Biochemist: The target is a DUF2231 domain-containing protein from Mytilinidiaceae.

Target sequence: MPFPLTLGPTGTLQTSIFLSFAFTSAGLFTFVSPSHPDVFGLPAETTTPVWSLQGVRDLTMGVAYGLLAWQRNYAGTKALMTAHVITGVVDAAVVWEYGKKAKMWGHAAGTTVMATVVAGWWLNGGEGVHI

Starting minibinder: DVYAVLLGQIAGALAAAPADDDTPKDLLKLGKMFYKIFSKVYAEEQANPGMSDNDIVDRVEELYEEELAKNPELAKYADAIKAAFDFQRLLLKV

Structure prediction before any mutation:
């Protein structure tokens, strides 16, 4: 018996707050722990400049989700989640090819969930999809 | 709403968890487990429309702990998943 995976306004706000917290924390972690690219699944020899560029990417996304939550901009949140699936797919591929392959599965699972949630939004008419 | 938000948090928690050679098998097991749990709790919600979102989260966690007892090899994810339940409860106050 299937359960709903749709996001109304309240669920979209909650998701944006969670994603803001998760990605801001992940982004800031790279600057606090410059010797731990392995947490993302990158090889241990990943240089600090490269690790920092990954960190600022996550930080930027976290801030973006936070601003969208502040504005109650639910269409913007769902559009950003849709675009963010690209990042998740590429991250999984990069970690698989060049990093710790076991970490790829976490990236893949998270990306799959995000894609499933936004696909449900698109299949239900994509309310608020005017970009 | 609550099912999608909670699923996203569980997925996020598992992405942050340490990974090893058993991870793809474990994630498949966890996926099947939560599919069954969410399906059961949703059926209970339809039978009892008075269930709040907090009641749903509590019931999902209760069933998760029952399944964890049957599948002790998944205990290595328990701290991360329980954190997801706690964060979901914070989000429900929003």

Structural biologist: The structures and outcomes here are unverified predictions, computed rather than measured.

Biochemist: I'm tempted to drop the mutant with isoleucine in place of the binder's Gln9. Would I miss a better binder?

Structural biologist: No, predicted binding is about the same. Either side chain packs from helix 1 against the target's Phe18, and the starting design remains the parent.

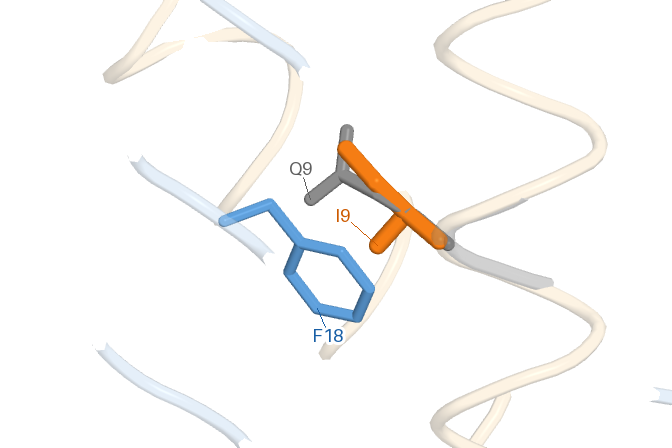
Isoleucine in place of Gln9 beside target Phe18, with the old side chain gray, the new one orange and target residues blue. In every panel, a dashed line is a polar contact in that particular model; the text counts only contacts that most of the models share.

Biochemist: Which way does affinity move with glutamate in place of Ala43 and asparagine in place of Leu92?

Structural biologist: Upward, in the prediction, so this becomes the parent. Position 43, in helix 2, has no steady target contact either way, and position 92, in helix 4, still only grazes the target's Gln14. The binder's Gln88 gains a hydrogen bond to Gln14, which may help, but neither replacement can be credited alone.

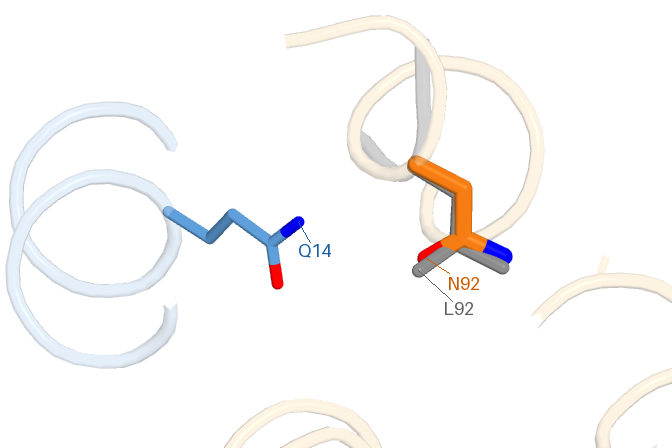
Asparagine in place of Leu92, with target Gln14.

Biochemist: I need a binder at least as good as the parent. Does phenylalanine in place of Gln88 clear that bar?

Structural biologist: No, it is predicted to fall far short. The ring cannot make glutamine's hydrogen bond and hardly reaches the target's Gln14. The binder also loses Leu91's backbone bond to Gln14 and packing against target Leu13 and Gly106, suggesting a wider disturbance.

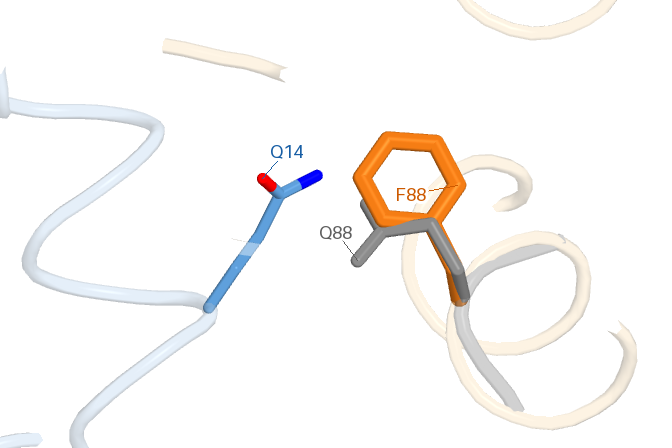
Phenylalanine in place of Gln88, with target Gln14.

Biochemist: Up, down or flat: glutamate in place of Asp1 and asparagine in place of Ala15?

Structural biologist: Down, as modelled. The binder's first residue trades a backbone hydrogen bond with target Thr6 for bonds to the backbone of Gly8 and Gly11, plus nearby packing. Asn15, in helix 1, keeps alanine's contact with target Gly106 and adds a hydrogen bond. These contacts don't explain the decline.

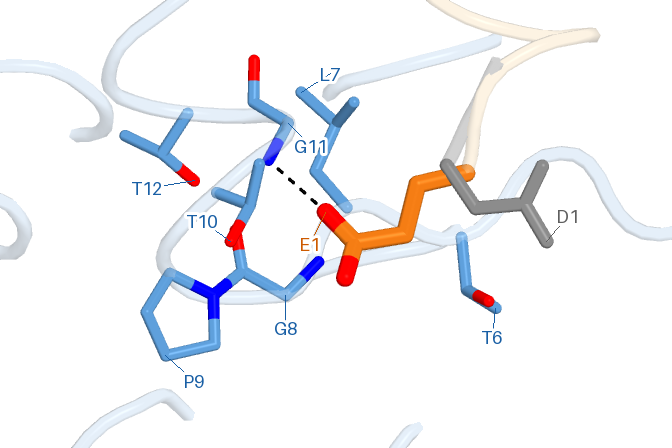
Glutamate in place of Asp1, with target Thr6 through Thr12.

Biochemist: Would I lose a better binder by skipping methionine in place of both Tyr35 and Tyr42, with leucine in place of Glu43?

Structural biologist: No, predicted binding falls sharply, with no reliable pose. In the parent, both helix 2 tyrosines pack against the target's Phe3, and Tyr42 also covers Pro2 and Pro4. Flexible methionines may substitute poorly for those flat rings, though the replacements can't be separated.

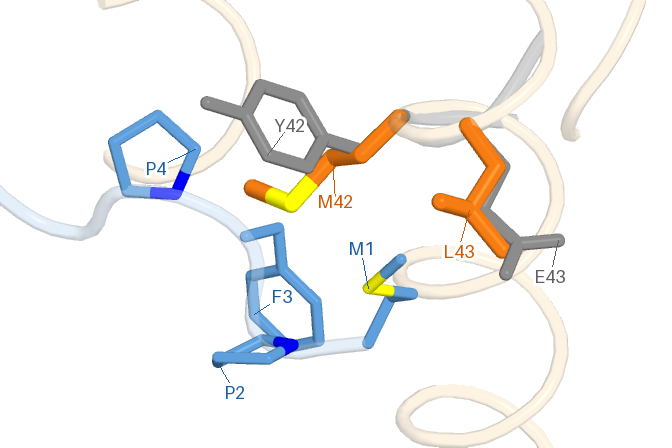
Methionine in place of Tyr42 and leucine in place of Glu43, overlaid on the parent's pose, with target Met1 through Pro4.

Biochemist: Where does affinity go with isoleucine in place of Gln9 in the current parent?

Structural biologist: Predicted affinity stays about level, and the parent stands. Packing on target Phe18 persists. The binder's Tyr35 picks up target Met1, while Gln88 loses its bond to Gln14, so that bond appears dispensable.

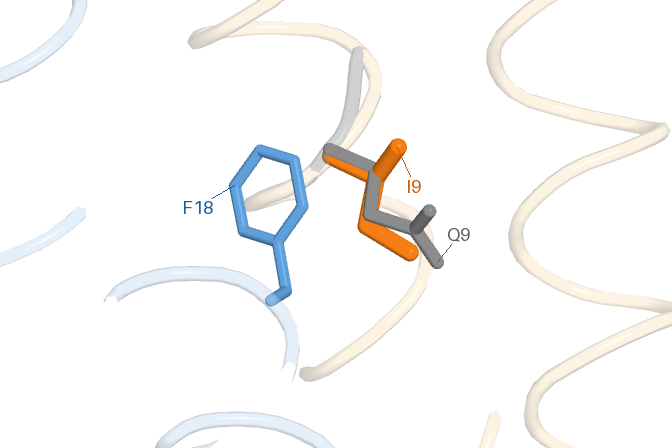
Isoleucine in place of Gln9, with target Phe18.

Biochemist: Can I match the parent with proline in place of Ala19, glutamate in place of Tyr42 and phenylalanine in place of Val94?

Structural biologist: No, the prediction is far worse, and the placement is uncertain. The parent's Ala19, in a loop, rests on target Ala102 and Lys103, and its terminal Val94 on Leu13 and Ile17. Proline restricts the backbone, phenylalanine adds bulk, and glutamate brings charge to a nonpolar patch. Any could be responsible.

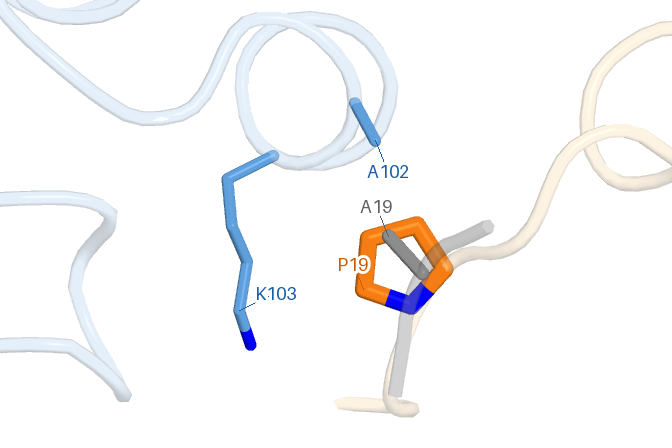
Proline in place of Ala19, with target Ala102 and Lys103.

Biochemist: Up, down or flat for isoleucine in place of Val5 and tyrosine in place of Phe87?

Structural biologist: Far down in the model, with no convincing pose. Val5, in helix 1, normally meets target Gly11 and Gln14, while Phe87, in helix 4, meets Phe18 and Phe21. Both replacements are small enlargements, so at least one site may have little spare room.

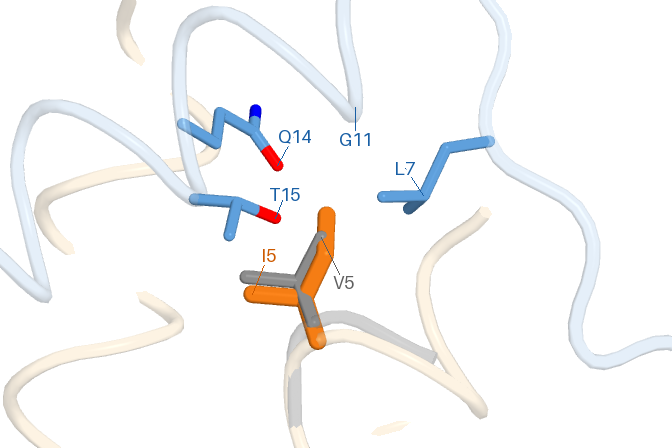
Isoleucine in place of Val5, with target Leu7, Gly11, Gln14 and Thr15.

Biochemist: Is a better binder lost if I drop asparagine in place of Tyr35, tyrosine in place of Phe38 and alanine in place of Val94?

Structural biologist: No, expected binding is much weaker, and no pose is trustworthy. The parent's Tyr35 and Phe38 both contact target Phe3. Removing one ring and adding a hydroxyl to the other may spoil that packing, while alanine offers target Leu13 and Ile17 less surface.

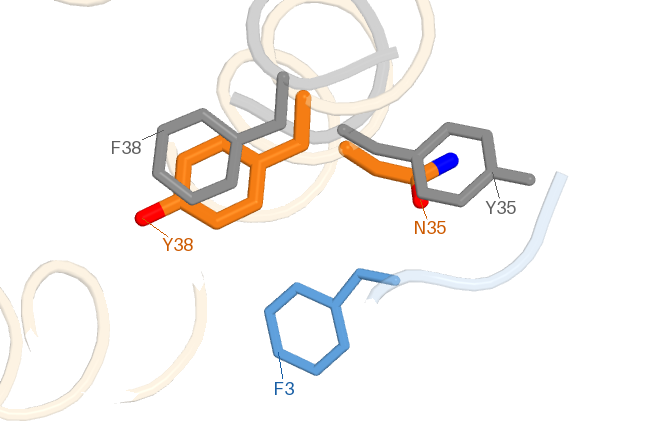
Asparagine in place of Tyr35 and tyrosine in place of Phe38, with target Phe3.

Biochemist: Which direction does affinity take with phenylalanine in place of the binder's Tyr3?

Structural biologist: Neither; it is predicted to stay put. Both rings pack from helix 1 against the target's Phe3 and Pro4, so the hydroxyl seems unnecessary. The parent keeps its tyrosine.

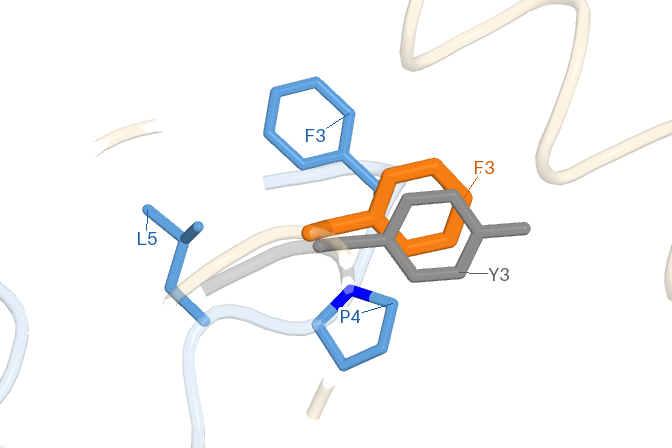
Phenylalanine in place of binder Tyr3, with target Phe3, Pro4 and Leu5.

Biochemist: Does isoleucine in place of the binder's Leu7, with tryptophan in place of Phe87, at least equal the parent?

Structural biologist: No, it falls short in the prediction. Position 7, in helix 1, keeps target Val113 but exchanges Leu5 for Phe3. Trp87 retains the contacts with target Phe18 and Phe21. Shape may matter beyond hydrophobicity, though I can't say at which site.

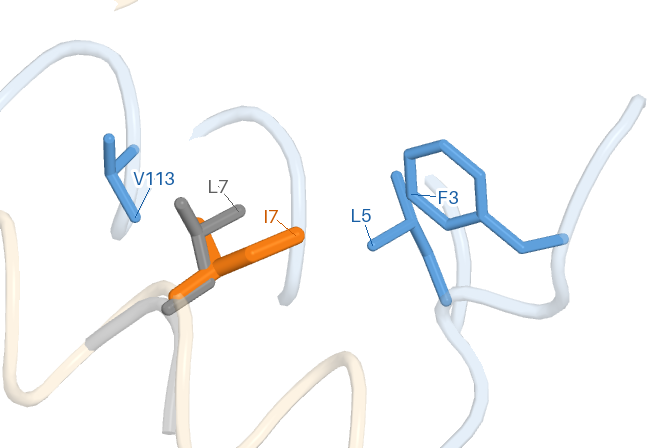
Isoleucine in place of binder Leu7, with target Phe3, Leu5 and Val113.

Biochemist: Up, down or flat with leucine in place of Ala11, methionine in place of Phe38 and glutamine in place of Glu43?

Structural biologist: Steeply down, by prediction. Position 11, in helix 1, still touches target Val113, position 38 still touches Phe3, and 43 still lacks a steady partner. But the binder's Leu7 loses target Leu5 and Val113, perhaps because the larger Leu11 holds the helix away.

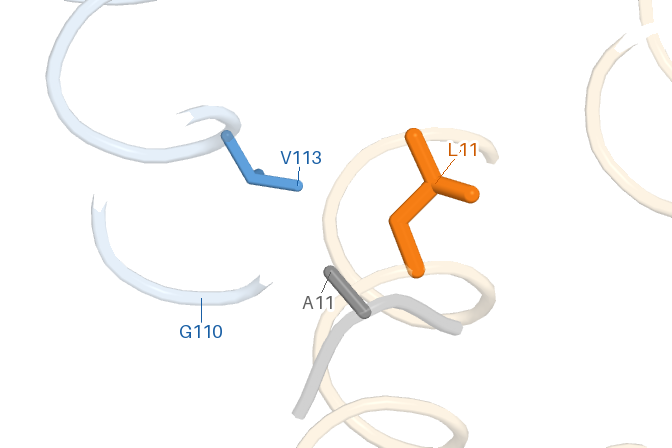
Leucine in place of Ala11, with target Gly110 and Val113.

Biochemist: I might discard valine in place of Gln9, proline in place of Ala19 and aspartate in place of Tyr42. Would that cost me a better binder?

Structural biologist: No, computed binding drops heavily, without a dependable pose. The original residues contact target Phe18, the Ala102–Lys103 pair and Pro2 through Pro4, respectively. Position 9 tolerates isoleucine, so I suspect the proline or the acid more.

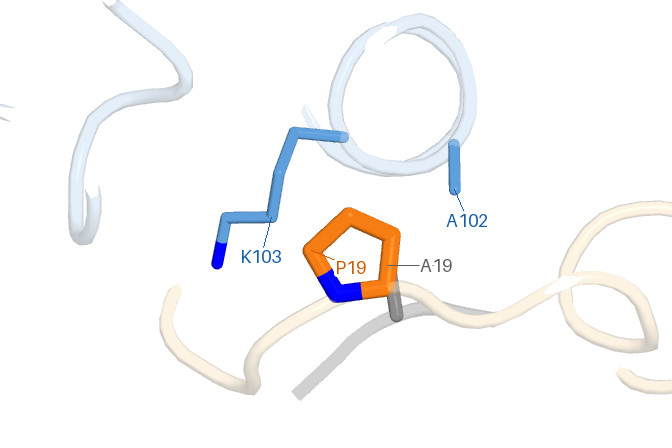
Proline in place of Ala19, overlaid on the parent's pose, with target Ala102 and Lys103.

Biochemist: How does affinity shift with methionine in place of Phe38, aspartate in place of Tyr42 and leucine in place of Val94?

Structural biologist: Far downward, as modelled. Met38 and Asp42 still reach target Phe3, but position 42 loses Pro2 and Pro4. Leu94 only brushes target Ile17, which valine packs against. Thinner packing at both sites plausibly contributes.

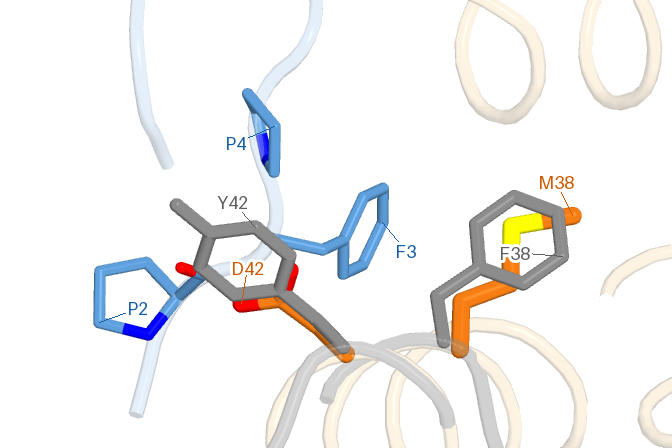
Aspartate in place of Tyr42 and methionine in place of Phe38, with target Pro2, Phe3 and Pro4.

Biochemist: Does histidine in place of Tyr35 meet the parent's standard?

Structural biologist: Yes, it is predicted to surpass it, and becomes the parent. Histidine keeps a ring against target Phe3, adds packing on Ile131 and hydrogen-bonds to that residue's backbone. The binder's Tyr42 and Gln46 also gain target Met1. A compact ring with polar nitrogens seems suited to joining the target's two ends.

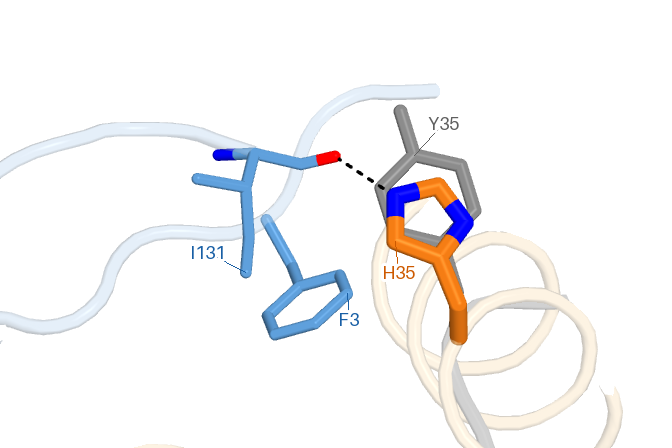
Histidine in place of Tyr35, with target Phe3 and Ile131.

Biochemist: Up, down or flat after leucine in place of Ala11 and arginine in place of Tyr42?

Structural biologist: Well down in the prediction, with no settled pose. Leucine may crowd target Val113, where alanine fits, and charged arginine may cover target Met1 through Pro4 less well than tyrosine. Neither is tested alone.

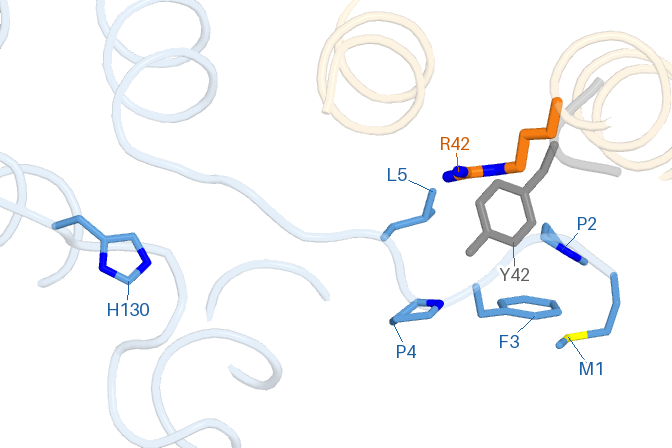
Arginine in place of Tyr42, with target Met1 through Leu5 and His130.

Biochemist: Would I miss a better binder by dropping isoleucine in place of Gln9, serine in place of Ala15 and tryptophan in place of Pro24?

Structural biologist: Yes, keep it; predicted binding improves, making it the parent. The three positions still pack on target Phe18, Gly106 and Trp105, respectively, although hydrogen bonds from position 15's backbone to Lys103 and from Gln88 to Gln14 disappear. Trp24, in helix 2, may offer Trp105 a broader surface, but its contribution isn't isolated.

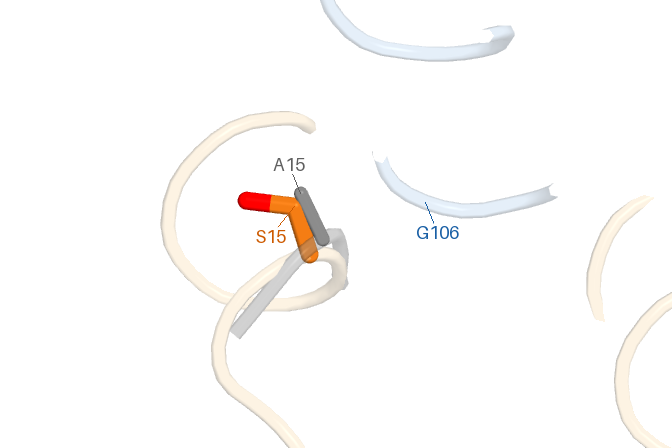
Serine in place of Ala15, with target Gly106.

Biochemist: Which way does affinity go with asparagine in place of the binder's Tyr3?

Structural biologist: Sharply downward in the model, leaving no credible pose. Since phenylalanine is tolerated here, the likely cause is losing the ring against target Phe3 and Pro4.

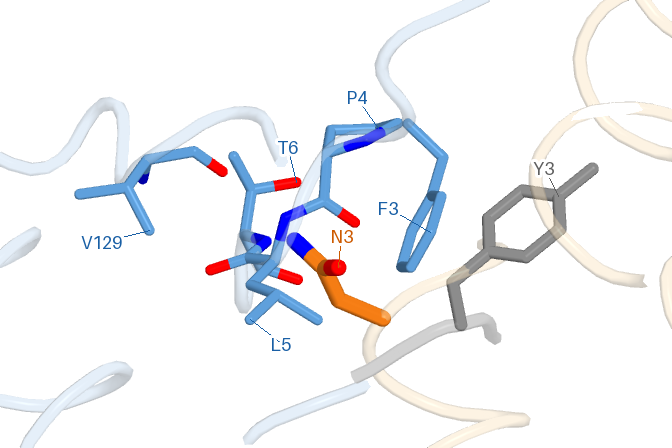
Asparagine in place of binder Tyr3, overlaid on the parent's pose, with target Phe3 through Thr6 and Val129.

Biochemist: Is aspartate in place of the binder's Gly8 at least as good as the parent?

Structural biologist: No, it is predicted to be far worse, with no assured placement. This helix 1 glycine only skims target Phe18 and Val113. Aspartate probably forces bulk and charge into a close, nonpolar space.

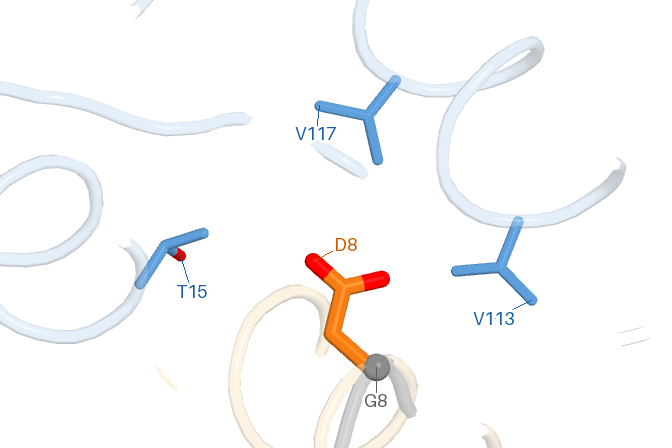
Aspartate in place of binder Gly8, overlaid on the parent's pose, with target Thr15, Val113 and Val117.

Biochemist: Which design comes out best overall?

Structural biologist: The parent carrying Ile9, Ser15, Trp24, His35, Glu43 and Asn92. Its predicted binding is far better than the starting design's, and its modelled interface is confident.

Final sequence: DVYAVLLGIIAGALSAAPADDDTWKDLLKLGKMFHKIFSKVYEEEQANPGMSDNDIVDRVEELYEEELAKNPELAKYADAIKAAFDFQRLLNKV

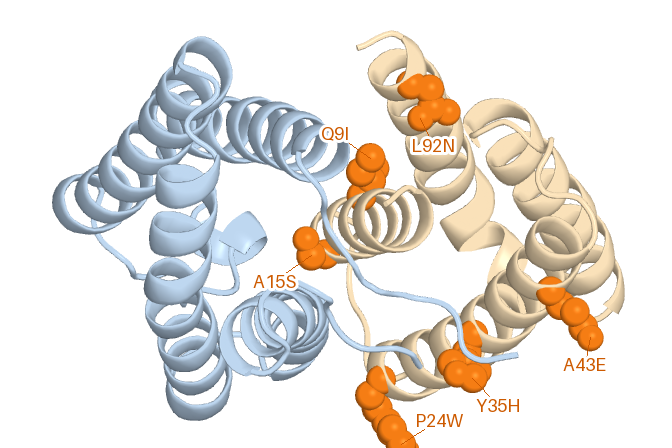
The whole final complex, with the target pale blue, the binder pale orange and side chains that differ from the start as orange spheres.

Biochemist: What does this target want from a binder?

Structural biologist: The predictions favor rings around the target's Met1 through Pro4: tyrosine or phenylalanine at binder position 3, Phe38, Tyr42, and His35, which also bonds to target Ile131. Along helix 1 they favor Gly8 and small Ala11, with Leu7 against target Leu5 and Val113, while position 9 accepts glutamine or isoleucine. The binder's Phe87, Leu91 and Val94 cover target Leu13, Gln14, Ile17, Phe18 and Phe21, and its Trp24 and Leu27 meet target Trp105.

The predictions disfavor aspartate at binder position 8, asparagine at 3 and phenylalanine at 88. Replacing Tyr42, enlarging Ala11, altering Phe38, Phe87 or Val94, and putting proline at 19 also look unfavorable, though that evidence comes only from combined replacements.